# Designing a minibinder against an ArpU family regulator

The target was an ArpU family transcriptional regulator from Bacillaceae, possibly a single domain of it.

Target sequence: MSIELKLPEIDKKQTRLKVEEVIETYRLYLLTIPEERLPKITATYSLVPPANTNSFYSATEDLAIKAVDEERKRVRFVEWFTKAINRLAPKEREALYLRYLDEEELFDYEVYNSLGMSESYYHQKFKPRLLLKLAMALNIAIYKDME

The site combined the target's N-terminal loop, M1 to I10, with a helical surface bearing basic residues (R87, R93, K125, R129, K133), acidic E92 and nonpolar L132 and M136. The 94-residue binder faced it with helices 2, 3 and 4.

Starting binder: PSKEEAKEMAKDILRELMNMNPDSEAMQKAIKFLIALIDADAPRKDLLKQALMFKYVFADQLEEDADDLDEEDREEAIELVKEFLSTLKEYLDQ

A model of the two together, with the target as the first chain:
């Protein structure tokens, strides 16, 4: 007991705020990228956005090159986020989808009722850990002391 | 133990934990990623962050199994995690 490995401490509030911002970006990118250009996702949940018509416009060759580069950045972001989702447990992926990614964006009470969790467990344990694990998988967690 | 011995011991403990949790996708993925980082001699900071991720995954698994896991099995799993962290420290300190 006298010698223990010290693990880094996460700033839970700042990390949650950052994760929620990144989740919203991911949701918006799913809505703006054509379905055929989206990375494949596990069958556990659907990432197919609502039927949207996306139009690509190019006024000049320079604008066309910039539009392609912007789209590639968005696709890379979606791939990066999708890989992090795949590191979560199945119930965590389902909760993430229902709360943040589904077209309807269910309220928290709808999510924990759907998953068979108590309100207390969901808010005090499950959702905070889901968001922290996602932040760590994305490498965007904010740490209080890294040394 | 030597650095290489500590490295192999840490991976062996992780494999034992993986075998104790064959139906937990989250445990399997967390352990496999941690083994890959150890194999690659990943930087200390990366290993510590992934060890923290593993602890959260393990804690979730213990809570999920609370009704099905007797006290002896629970204590064995906790002791293996403690042994892993101790062995990982021996590896990292060299």

All structures were computer models, and the effects on binding were predicted from them rather than measured. Each design was built on, and compared with, the best design so far.

## F33D

With F33D introduced into helix 2, predicted binding improved greatly. The phenylalanine had rested against target R87, whereas the aspartate formed a salt bridge with it, probably a better match for a positive side chain. Binder Y56 also gained contact with target R129 and L132, while binder E63 lost its bridge to R129. The swap was kept.

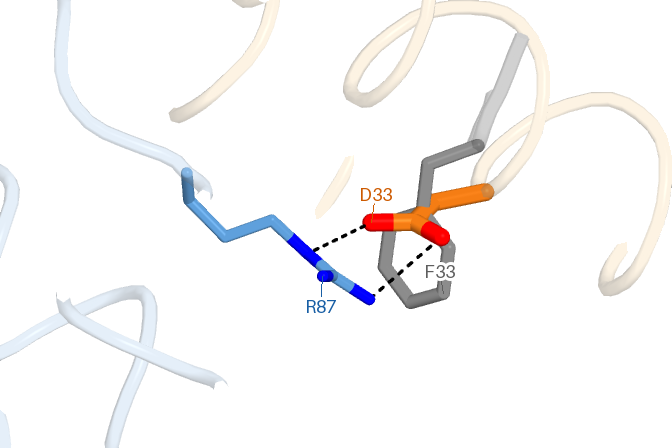
F33D beside target R87, with the old side chain in gray, the new one in orange and the target's residues in blue. Only one of the repeated predictions is pictured each time, with dashes for its possible hydrogen bonds; the text follows the consensus of the predictions, so the two can differ.

## Y56V

Carrying Y56V, the modelled complex appeared far less stable than with the best design so far. The helix 3 tyrosine had spread across target R129, L132, K133 and M136, but valine reached only K133 and M136. An aromatic ring can cover the nonpolar stems of arginine and lysine, and valine was probably too small to replace it. Tyrosine stayed.

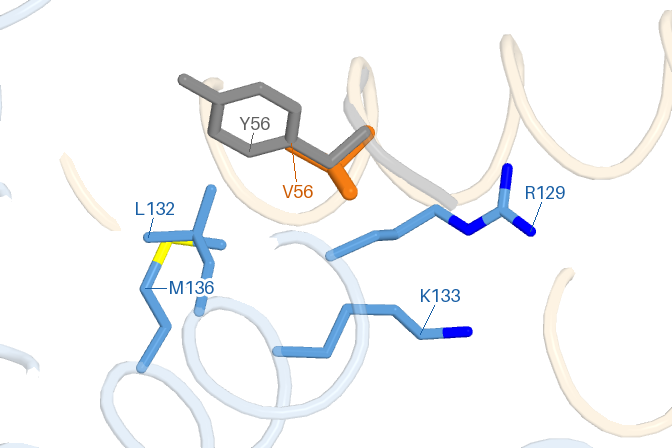
Y56V with target R129, L132, K133 and M136.

## A51W

Under A51W, predicted binding was far worse. The helix 3 alanine had only grazed target L7. The tryptophan variant could not be placed reliably, so its contacts offered no explanation, although the bulky ring may have lacked room. The swap was dropped.

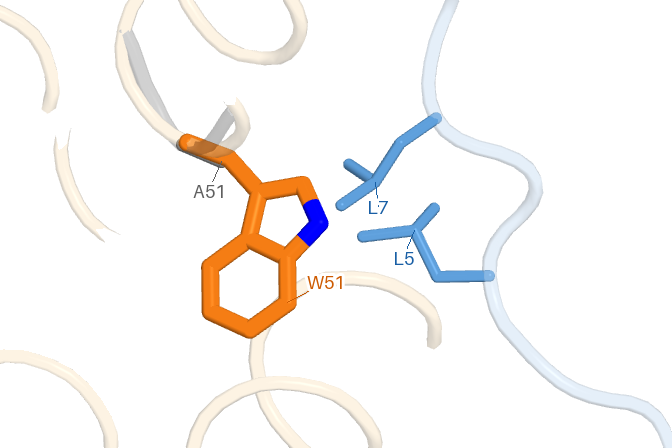
A51W laid onto the earlier design's pose, near target L5 and L7.

## L85I

Judged against the best design so far, L85I sharply diminished predicted binding. In helix 4, isoleucine packed against target L5, which leucine had merely brushed, so the local contact did not explain the decline. Losses elsewhere, including binder E25's salt bridge to target R93 and binder Y56's contact with target K133, suggested a shifted interface. Leucine was retained.

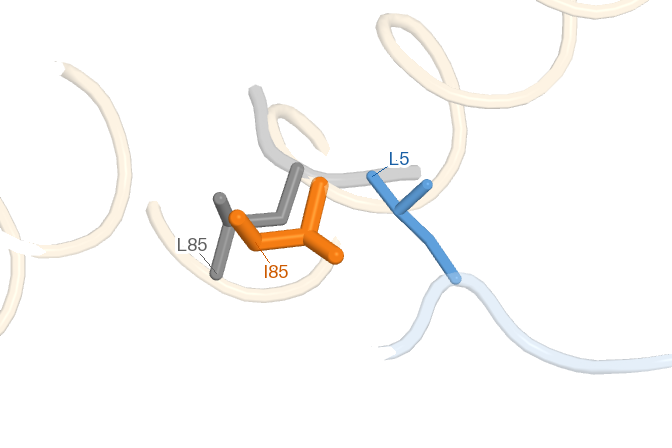
L85I next to target L5.

## A59E

The A59E form of the binder was predicted to grip the target more tightly. Alanine had made no lasting contact from this part of helix 3, while glutamate reached target R129 and formed a salt bridge. That added charge pair probably outweighed the loss of binder K29's contact with target N86. A59E was carried forward with F33D.

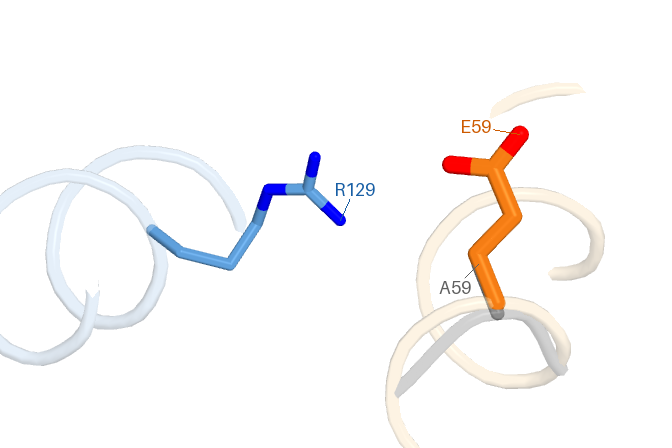
A59E and target R129.

## K49R and L88I

After K49R and L88I, computed binding was about unchanged. In helix 3, arginine lay against target Y143 just as lysine had. In helix 4, isoleucine only skimmed target L5, where leucine had packed, and binder Y56 lost contact with target L132. These conservative swaps seemed tolerated together, but neither was kept.

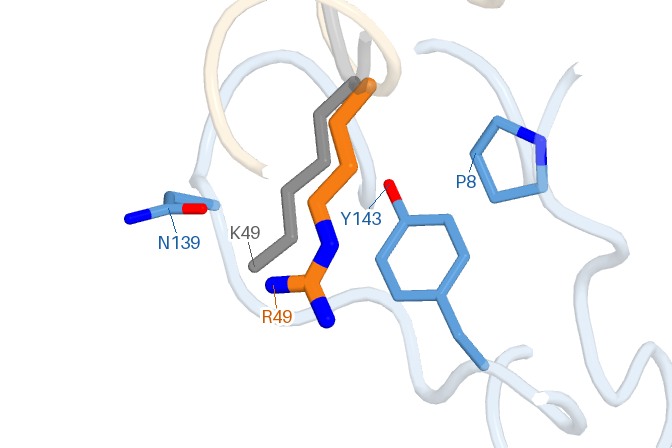
K49R near target P8, N139 and Y143.

## L52I

When L52I was introduced, predicted binding weakened greatly. The helix 3 leucine had nestled among target L7, P8, I10 and M136, spanning the loop and the helical surface. No dependable placement emerged for the variant, leaving the cause uncertain. Isoleucine branches closer to the backbone, a shape that may have fitted poorly here. Leucine stayed.

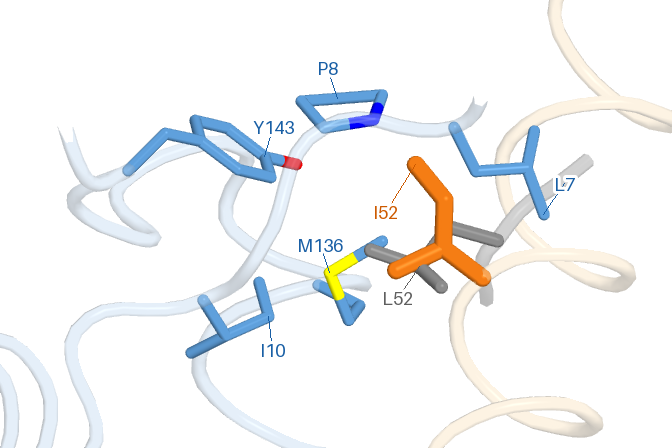
L52I among target L7, P8, I10, M136 and Y143.

## E76D and K89R

With E76D and K89R in helix 4, the modelled complex appeared about as stable as before. Neither acid at binder position 76 steadily touched the target. Lysine 89 had lain along target I3, E4 and L5; arginine kept the E4 and L5 contacts and hydrogen-bonded to the I3 backbone. One long basic side chain apparently stood in for another, and the pair was set aside.

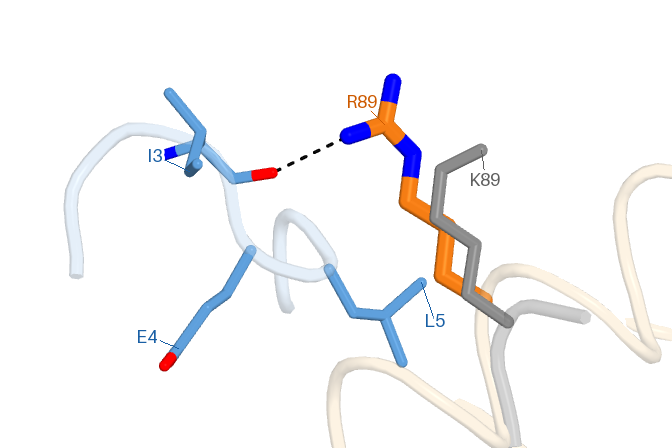
K89R alongside target I3, E4 and L5.

## N21F

Under N21F, predicted binding was essentially unaffected. Neither asparagine nor phenylalanine made a persistent target contact from this binder loop, so the added ring presumably had nothing to bury itself against. The swap was not kept.

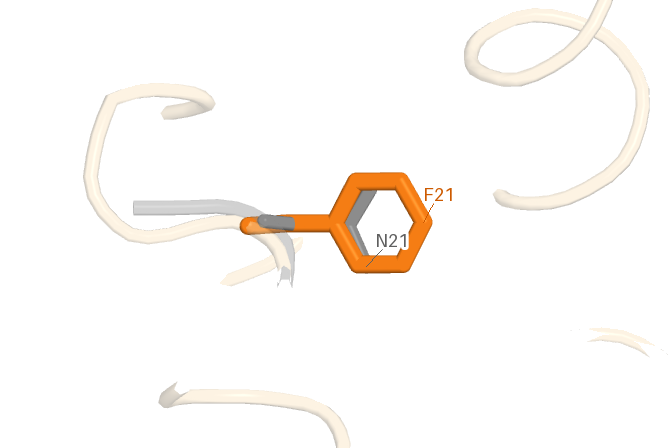
N21F, with no target residue close enough to be drawn.

## K89Y

Compared with the best design so far, K89Y diminished predicted binding. Tyrosine retained the contact with target L5 but gave up I3 and E4, and binder L88 lost its hold on L5. Flexible lysine or arginine probably followed this target loop better than a rigid ring did. Lysine remained.

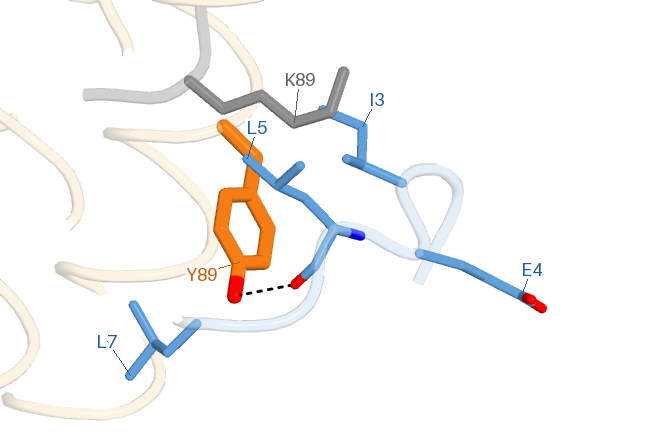
K89Y with target I3, E4, L5 and L7.

## E63D

The E63D form was expected to hold the target about as tightly as before. Both acids formed a salt bridge from helix 3 to target K125, whose flexibility may have accommodated the shorter aspartate. Glutamate was retained.

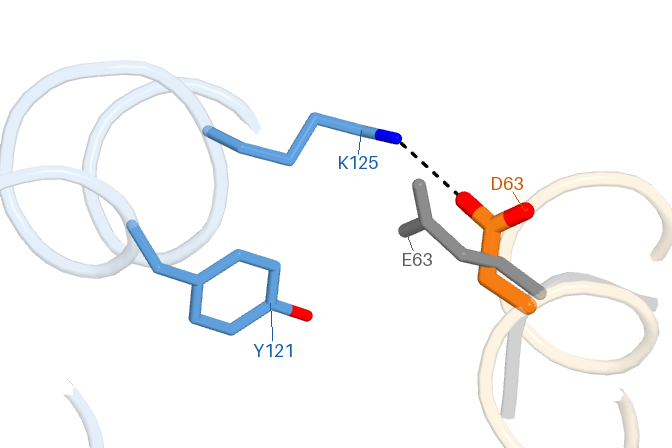
E63D near target Y121 and K125.

## K29F and L85F

After K29F and L85F, predicted binding improved. In helix 2, lysine had touched target R87, while phenylalanine covered both N86 and R87. In helix 4, leucine's glancing contact with target L5 gave way to a ring lying against I3, L5 and L7. Binder M53, K55 and F58 also gained contacts with target R87, I3 and M1, respectively.

Broader packing probably helped, although neither swap could be credited alone. Both joined F33D and A59E in the best design so far.

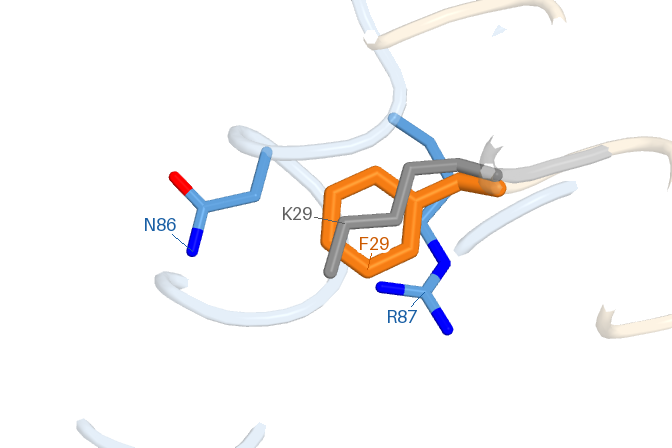
K29F beside target N86 and R87.

## F29E and F58I

Carrying F29E and F58I, the modelled complex appeared less stable. Glutamate formed a salt bridge with target R87 but gave up the ring's contact with N86. In helix 3, isoleucine lost phenylalanine's contact with target M1. The lost packing may have outweighed the new charge pair, though either swap could have been responsible. Both were dropped.

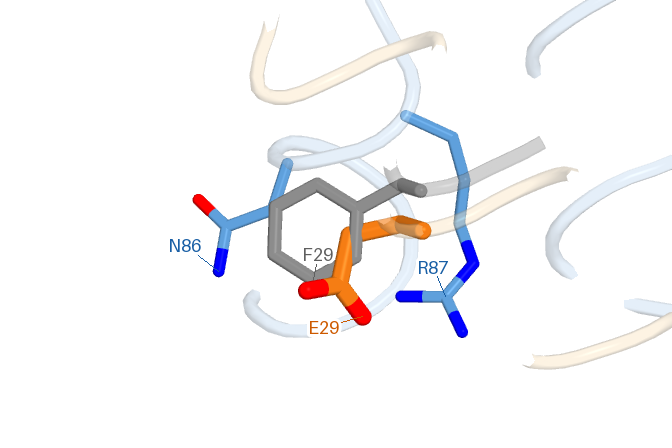
F29E beside target N86 and R87.

## D60K

Under D60K, computed binding was far worse. The helix 3 aspartate had formed salt bridges with target K125, R129 and K133, despite lying near acidic E92. Lysine paired with E92 but forfeited those bridges and brought positive charge close to K133. Binder E59 also lost its bridge to target R129. The basic cluster apparently mattered more than its acidic neighbor, and aspartate stayed.

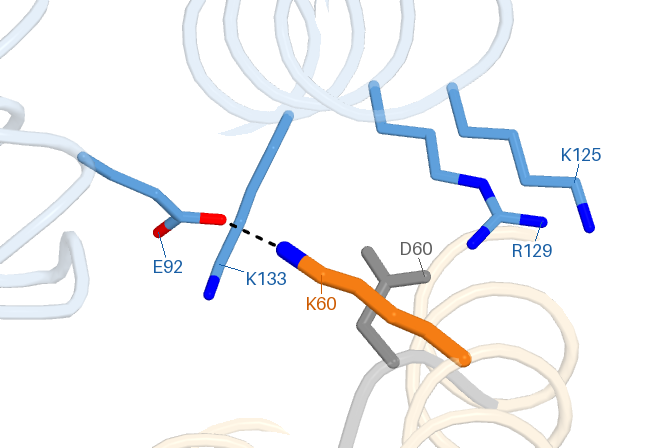
D60K among target E92, K125, R129 and K133.

## K82F

Judged against the best design so far, K82F brought no clear change in predicted binding. The helix 4 lysine had touched target M1, and phenylalanine reached I3 as well. Losses elsewhere, including binder I78 against target M1 and binder F85 against target L5, may have cancelled the gain. The swap was left out.

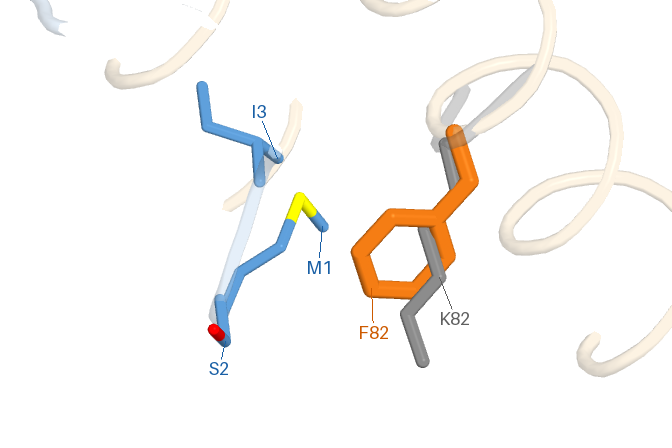
K82F with target M1, S2 and I3.

## E63Y

The E63Y form was predicted to grip about as tightly as the best design so far. Tyrosine traded the salt bridge with target K125 for packing against target Y121. Binder E64 gained a hydrogen bond to Y121, while binder D60 lost its bridge to K125. The exchange seemed roughly even, and it was not kept.

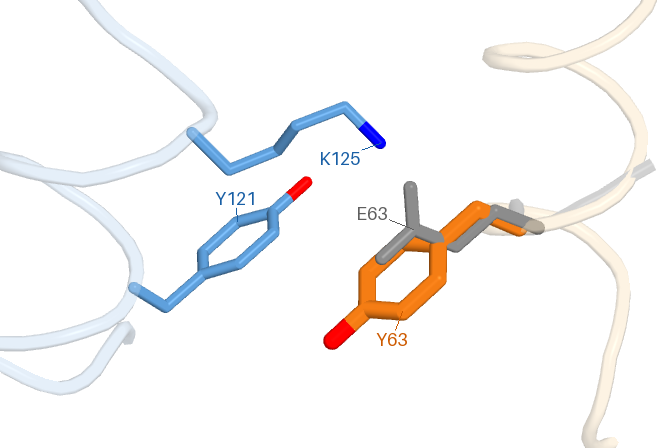
E63Y near target Y121 and K125.

## What the predictions favored

The best design overall carried K29F, F33D, A59E and L85F, and its predicted binding was far better than that of the starting binder.

Final binder: PSKEEAKEMAKDILRELMNMNPDSEAMQFAIKDLIALIDADAPRKDLLKQALMFKYVFEDQLEEDADDLDEEDREEAIELVKEFFSTLKEYLDQ

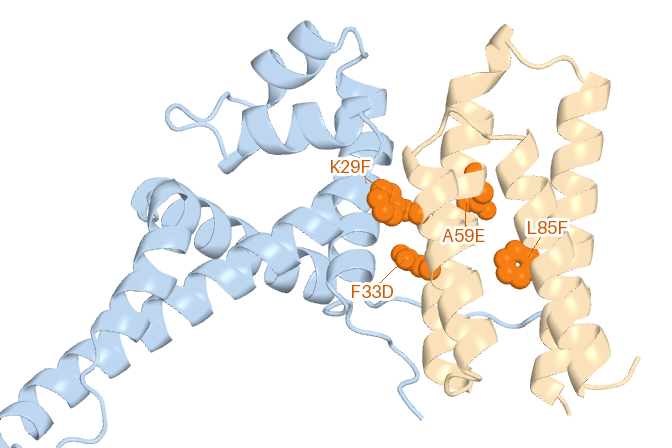
The whole final complex, with the target in pale blue, the binder in pale orange and the side chains that differ from the start as orange spheres.

The predictions favored acids facing the target's basic surface: binder D33 against R87, E59 against R129, and D60 amid K125, R129 and K133. They also favored well-fitted packing from helix 3, with leucine at 52 between the target's loop and M136, and a broad tyrosine at 56. Phenylalanines at binder positions 29 and 85 were favored as a pair, as was a long, flexible basic residue at 89. Positions 21, 63 and 82 tolerated the alternatives tried.

The models argued against positive charge at binder position 60, a small side chain at 56, tryptophan at 51, tyrosine at 89, and replacing the rings at 29 and 58 together. Isoleucine at 52 or 85 was also strongly disfavored, suggesting that this target's nonpolar surface called for the proper shape as well as hydrophobicity.